Scientist: How does a small helical binder grip a helical surface where greasy and aromatic side chains lie among charged ones? The target is a MazG-like family protein from Bacillota.

Its sequence is: MQGPELDIARNIKAIEWLKTELTSSLAGLFKALFKGNTEGVMEALAVIVINSFLLAKRLGISYGRLELAIHNKMTGLLREKHPLEEWYGDLSSLREYTEIKRGD

The starting binder, 93 residues long, is: DDEDDEDDIEDFFSEDREFMMRMLIAKLDELQAELDELKKARMKMPDDESDEVREKLIKRADAAMARIIVIVVMLAELIAEEAEEEEKKKKKN

Predicted starting complex, target first:
């Protein structure tokens, strides 16, 4: 069976799956932070990032469009005197890192 | 009144906060297990399953996710309070 009904049903299932994965990974992140489990923190963060891109794609947002939104958000936060930027320069270093990866 | 005035009050608050955080963690464990069960049931559900069965399962998952989000917000606030108190004390646990 092929056609729009199968594609729609799979897309709905995928979105539901990604929502539960993101929510569970957020819970896992805070549990790992509480326990000081650095390996668990890294895993939860990686899953959150991966599934954020996959969810965007299932919602019709291309990876490139999401990357552009992330860069625009970082630029806006830099104008707002974000505390991690003021204390450490972290937003600037992140934006530079992601621009190098994109070839910007 | 208290001969070691730094330790008594601050230790009491730290113990209460840590207890609350552990209770919230235990609740997250329960909700994550419930989401895992619901996720597995949804993935095994045939594509032609009735709308009533599908919607009931989705609503249960939505409720569990909403509860997780509330608890995560509460944990984030407690973690921030702990970090502020640790910065002030430096030499206290």
């Amino acid at each position: 069976m092929q056609g729009p009904e199968l594609d729609i049903a799979r897309n709905i299932k995928a979105i539901e799956w990604l929502k539960t994965e993101l929510t569970s990974s957020l819970a896992g992140l805070f549990k790992a932070l509480f326990k000081g489990n650095t390996e668990g923190v890294m895993e939860a963060l990686a899953v959150i990032v991966i599934n954020s891109f996959l969810l965007a794609k299932r919602l019709g947002i291309s990876y490139g469009r999401l990357e552009l939104a992330i860069h625009n958000k970082m630029t806006g936060l830099l104008r707002e005197k974000h505390p991690l930027e003021e204390w450490y320069g972290d937003l600037s270093s992140l934006r530079e890192y992601t621009e190098i990866k994109r070839g910007d | 009144d208290d001969e070691d005035d730094e330790d008594d009050i601050e230790d009491f608050f730290s113990e209460d906060r840590e207890f609350m955080m552990r209770m919230l963690i235990a609740k997250l464990d329960e909700l994550q297990a419930e989401l895992d069960e619901l996720k597995k049931a949804r993935m095994k559900m045939p594509d032609d399953e009735s709308d009533e069965v599908r919607e009931k399962l989705i609503k249960r998952a939505d409720a569990a996710m909403a509860r997780i989000i509330v608890i995560v917000v509460m944990l984030a606030e407690l973690i921030a309070e702990e970090a502020e108190e640790e910065e002030k004390k430096k030499k206290k646990n």

Colleague: It has to cover the nonpolar patches while leaving nearby charges a partner or access to water. All structures and binding effects here are computed, not measured, and may be mistaken.

Scientist: What does R42W do in the binder's first helix?

Colleague: It is expected to make little difference. Arg42 forms a salt bridge with the target's Glu16 but sits near the like-charged Lys13. Tryptophan lies against both and hydrogen-bonds to the Lys13 backbone. Losing an attraction and a repulsion together may even out, and the starting design stays.

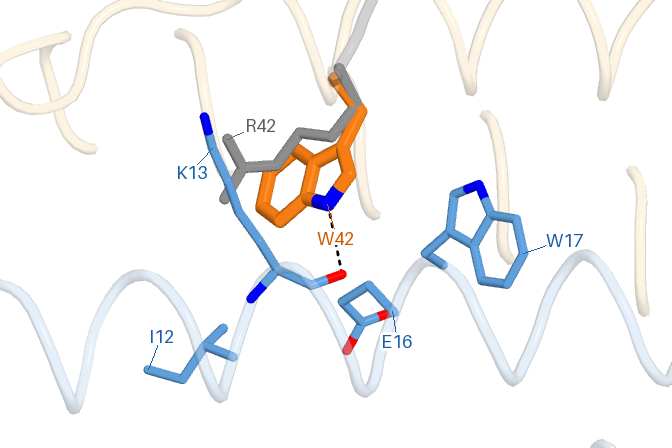
R42W beside target Lys13 and Glu16, with the old side chain gray, the new one orange and target residues blue. Each close-up shows one of several predicted models, with close polar atoms joined by dashes; the description keeps to bonds found in a majority of the models.

Scientist: What about R22N/Q32E/M43K, in the same helix?

Colleague: This variant is expected to hurt. Originally, Arg22 touches the target's Phe34, Gln32 hydrogen-bonds to its Ser24 and Lys31, and Met43 rests on its Trp17. No reliable bound structure emerges for the variant, so the blame cannot be apportioned.

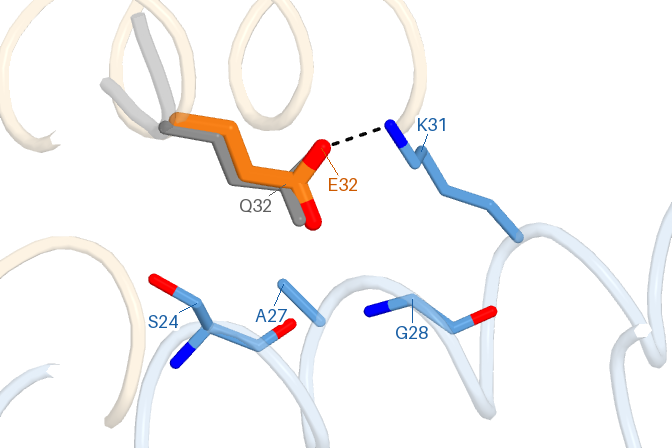
Q32E with target Ser24, Ala27 and Lys31.

Scientist: And D47L, in the loop between the binder's helices?

Colleague: That one should help, and it becomes the best design so far. Asp47's salt bridge to the target's Lys13 gives way to leucine contacts with Leu6, Ala9 and Lys13. The binder's Met43 also gains a backbone hydrogen bond to Lys13. Covering nonpolar surface is probably worth more here than an exposed ion pair.

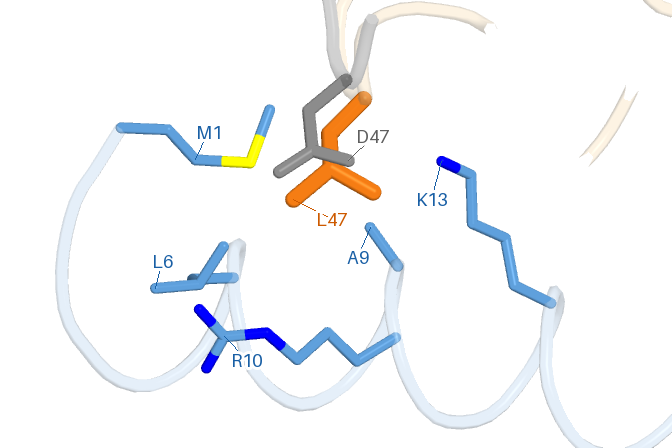
D47L among target Leu6, Ala9 and Lys13.

Scientist: Building on that, how does L47I/I69Q fare?

Colleague: No real change is expected, so Leu47 and Ile69 stay. Isoleucine trades leucine's contacts for the target's Met1, while binder position 69, in the second helix, only grazes the target's Thr23 either way. The loop may have more than one way to place a greasy side chain.

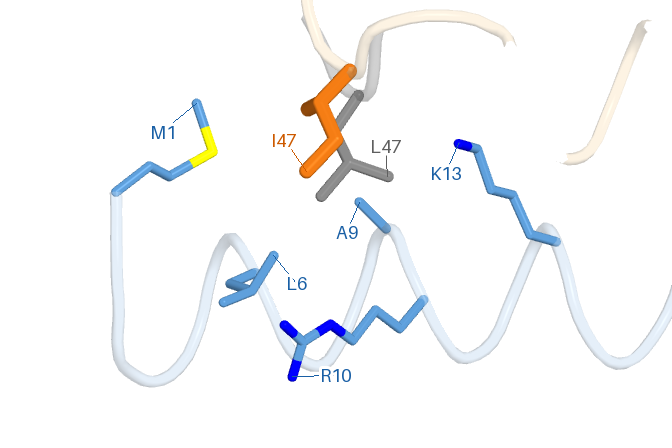
L47I near target Met1, Leu6, Ala9 and Lys13.

Scientist: What if D29E lengthens an acid in the first helix?

Colleague: The predicted effect is neutral. Asp29 pairs with the target's Lys31, whereas glutamate leans on Lys31 and pairs with Lys35. One salt bridge replaces another, and Asp29 is retained.

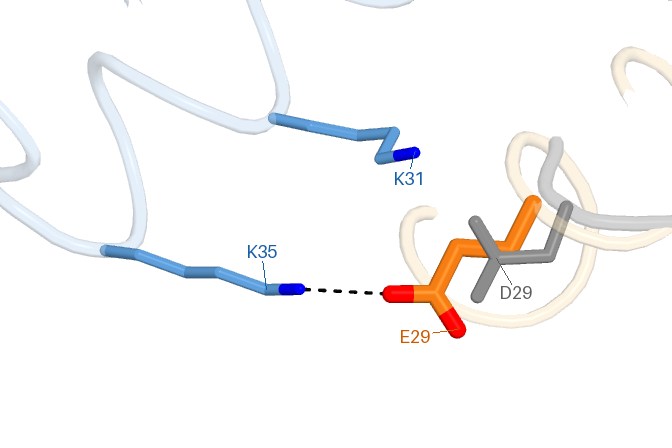
D29E with target Lys31 and Lys35.

Scientist: How about M21R/I58Y, one substitution in each helix?

Colleague: The pair is expected to hurt badly. Binder Met21 normally lies against the target's Phe34, and Ile58 against its Glu16. One substitution puts charge at a nonpolar contact and the other adds bulk, but there is no dependable model of the complex to show what gives way.

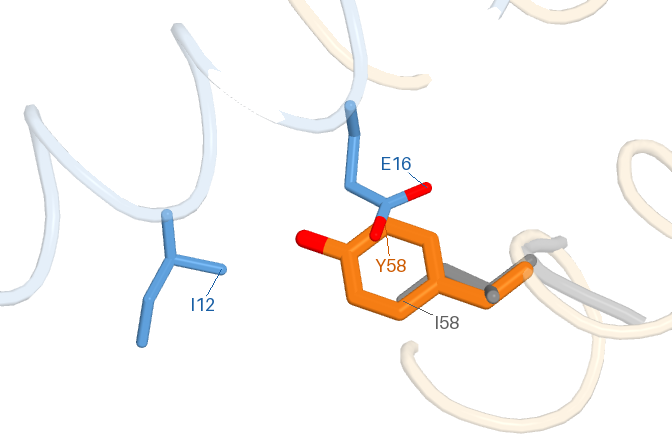
I58Y near target Ile12 and Glu16.

Scientist: And I58Y alone?

Colleague: It too is expected to hurt, though less, and again the binder finds no convincing placement. Tyrosine may be too large for isoleucine's spot beside the target's Glu16. The milder loss suggests that M21R adds damage in the pair.

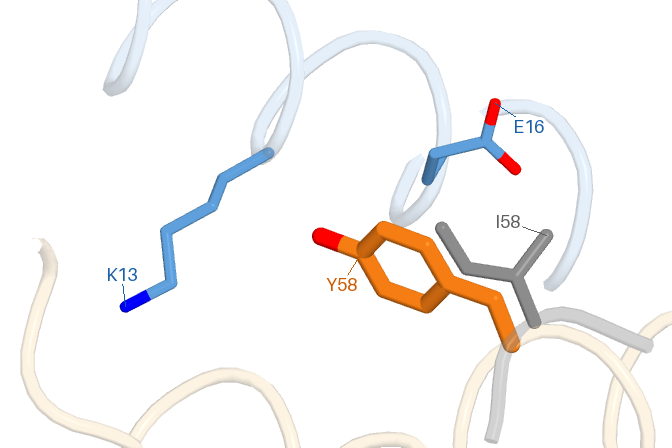
I58Y near target Lys13 and Glu16.

Scientist: What happens with Q32Y?

Colleague: The prediction is that it hurts. Gln32 sits over the target's Ala27 and hydrogen-bonds to Lys31 and to both the side chain and backbone of Ser24. A rigid ring probably cannot reproduce that network, although the variant's placement is too uncertain to confirm this.

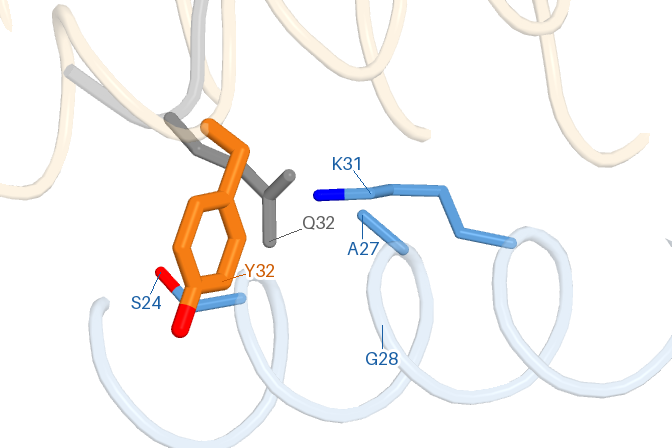
Q32Y with target Ser24, Ala27 and Lys31.

Scientist: Suppose R42W returns, as R42W/A61M?

Colleague: Together they are expected to help, and both are carried forward. Trp42 again replaces arginine's mixed charge interactions, now covering the target's Ile12 as well as Lys13 and Glu16, with hydrogen bonds to Lys13. Met61 brushes the target's Glu16 and Thr20, where alanine made no steady contact, and binder Asp62 pairs with target Lys19 while approaching the like-charged Glu16. R42W alone was neutral, but that was without Leu47, so neither substitution can claim the gain.

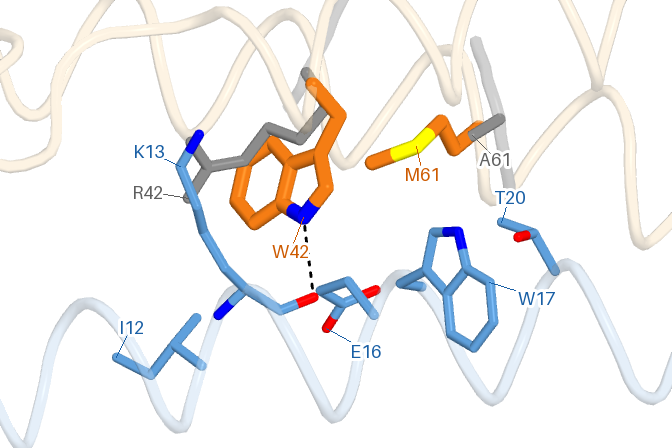
R42W/A61M with target Ile12, Lys13, Glu16 and Thr20.

Scientist: Where does I9P/E18R/I79L lead?

Colleague: It is expected to help, giving a new best design so far. Binder position 9 has no lasting target contact before or after. Arg18 settles against the target's Phe34, which glutamate only skimmed. In the second helix, Leu79 also reaches Phe34, whereas isoleucine was just grazing Phe30. Enclosing that ring from both helices is a plausible reason, though no substitution is isolated.

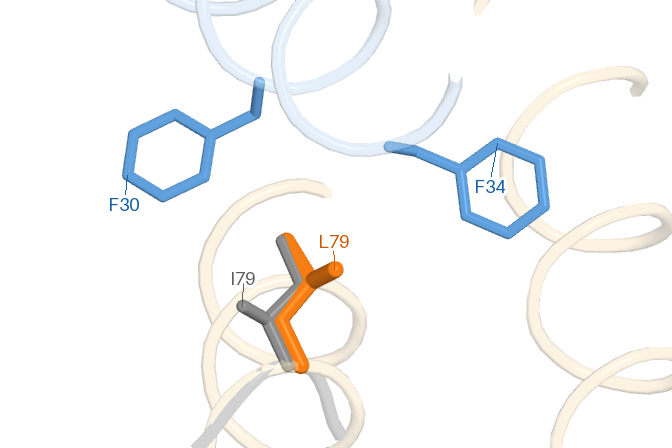
I79L with target Phe30 and Phe34.

Scientist: Does K39R change anything?

Colleague: Little, by the prediction, and Lys39 remains. Both side chains lie along the target's Trp17 and form a salt bridge with its Glu21. Arginine adds hydrogen bonds to Thr20 without evident benefit, perhaps because they merely replace bonds to water.

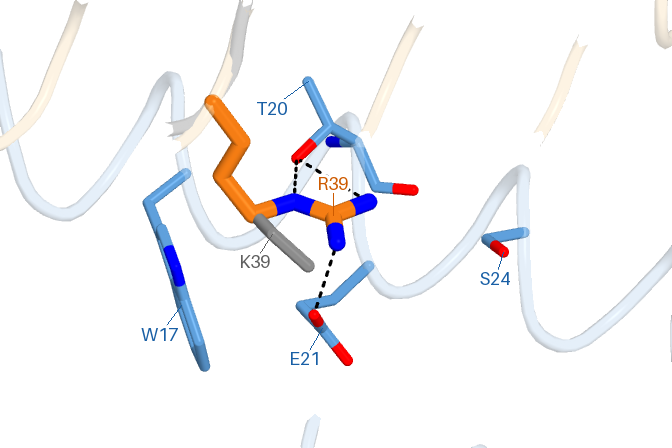
K39R with target Trp17, Thr20 and Glu21.

Scientist: What is the outlook for R18L/K39Y/D48V?

Colleague: This combination is expected to hurt severely. Leu18 keeps arginine's contact with the target's Phe34, and Val48 in the loop meets its Met1 more fully than aspartate does. Tyr39 still touches the target's Trp17 but cannot form the salt bridge to Glu21, and binder Leu79 loses Phe34. Those losses may matter, but the three substitutions cannot be separated.

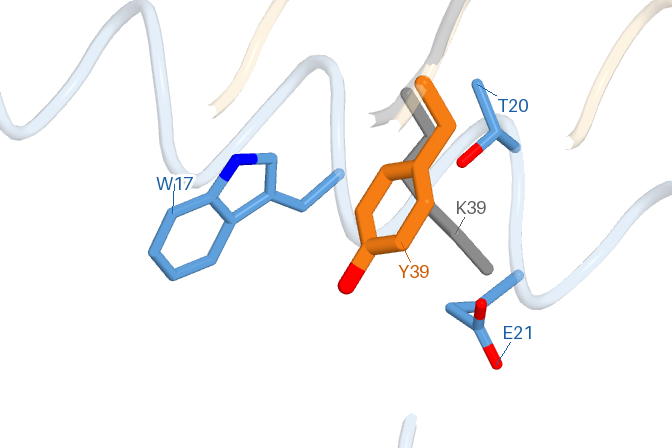
K39Y with target Trp17, Thr20 and Glu21.

Scientist: And K44N, near the end of the first helix?

Colleague: It should neither help nor hurt, and it is not kept. Lysine and asparagine alike hardly reach the target's Lys13, so this position probably contributes little.

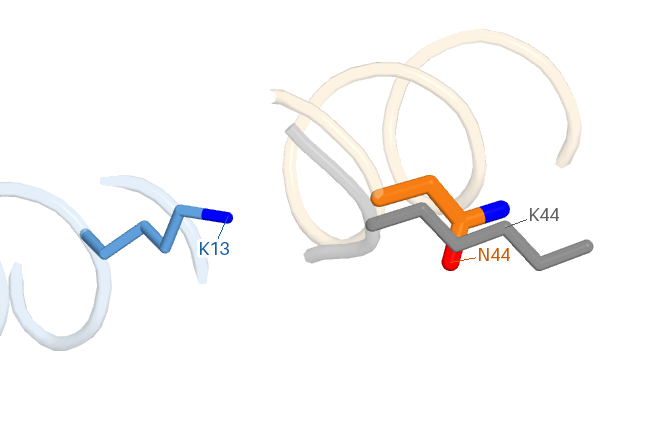
K44N near target Lys13.

Scientist: How does L47N/A76E/L79V compare?

Colleague: It is expected to hurt a great deal. Leu47 by now spans the target's Leu6, Ala9, Arg10 and Lys13, and asparagine keeps only Ala9. Glu76 largely gives up alanine's contact with the target's Phe30, and the shorter Val79 misses Phe34, as does binder Arg18. Nonpolar contact shrinks at both ends of the site, which likely explains the loss without singling out one substitution.

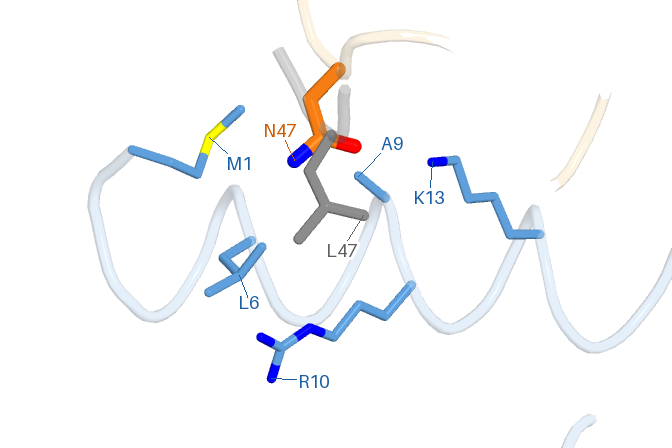
L47N near target Leu6, Ala9, Arg10 and Lys13.

Scientist: What about an aromatic ring in the first helix, with R22Y?

Colleague: The expected result is much the same, so Arg22 stays. Either side chain rests against the target's Phe34, suggesting that arginine already covers the ring about as well as tyrosine can.

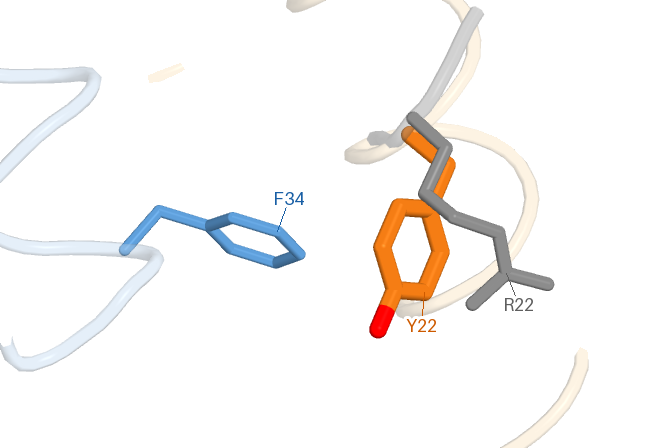
R22Y beside target Phe34.

Scientist: And trimming a carbon with I25V?

Colleague: That is expected to help, and it is kept. Valine touches the target's Lys31 and Phe34 just as isoleucine does, so the contacts do not explain the gain. A smaller side chain might fit with less strain.

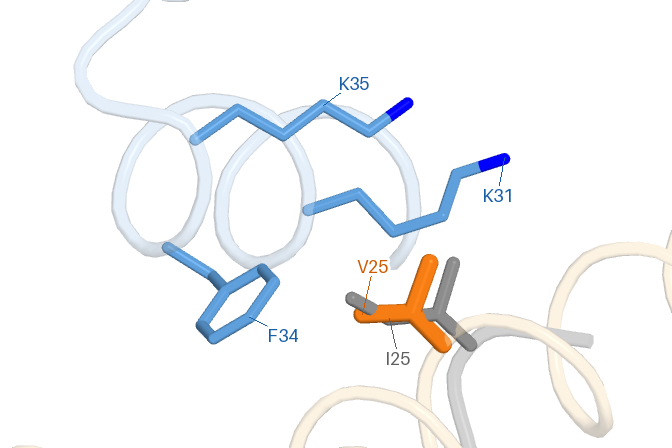
I25V with target Lys31 and Phe34.

Scientist: Which design comes out best overall?

Colleague: The one carrying I9P/E18R/I25V/R42W/D47L/A61M/I79L. It is predicted to bind far better than the start, with a confidently modelled interface.

Its sequence is: DDEDDEDDPEDFFSEDRRFMMRMLVAKLDELQAELDELKKAWMKMPLDESDEVREKLIKRMDAAMARIIVIVVMLAELLAEEAEEEEKKKKKN

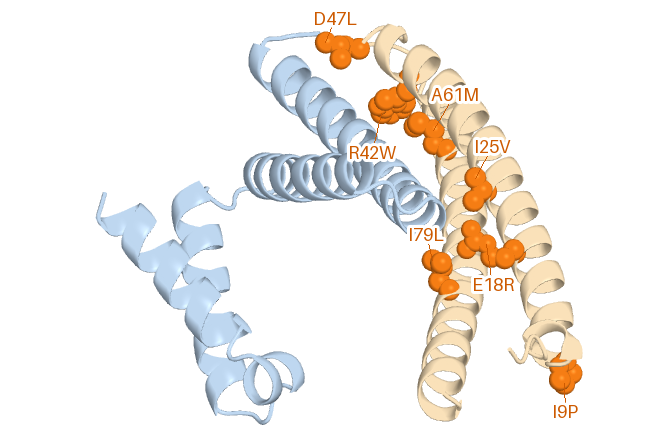
The final complex, with the target pale blue, the binder pale orange and side chains that differ from the start as orange spheres.

Scientist: So what does this target want from a binder?

Colleague: The predictions favor nonpolar cover at both ends of the site, with matched polar groups between. At one end, binder Arg18, Met21, Arg22, Val25 and Leu79 surround the target's Phe34, with valine preferred to isoleucine at 25. Binder Val72, Leu75 and Ala76 cover the target's Phe30. At the other end, binder position 47 suits a greasy residue such as leucine, facing the target's Leu6 and Ala9, while binder Trp42 and Met43 cover the stretch from Ile12 to Trp17.

In the middle, the models favor binder Gln32 for hydrogen bonds to the target's Ser24 and Lys31, an acid at 29 for the nearby lysines, and lysine or arginine at 39 for the target's Trp17 and Glu21. Binder Met61 and Met65 lie against the target's Thr20.

They disfavor tyrosine at binder positions 32 and 58. With less certainty, because these substitutions come in groups, they also argue against charge at 21 or 76, asparagine at 47, a shorter side chain at 79, and losing the positive charge at 39.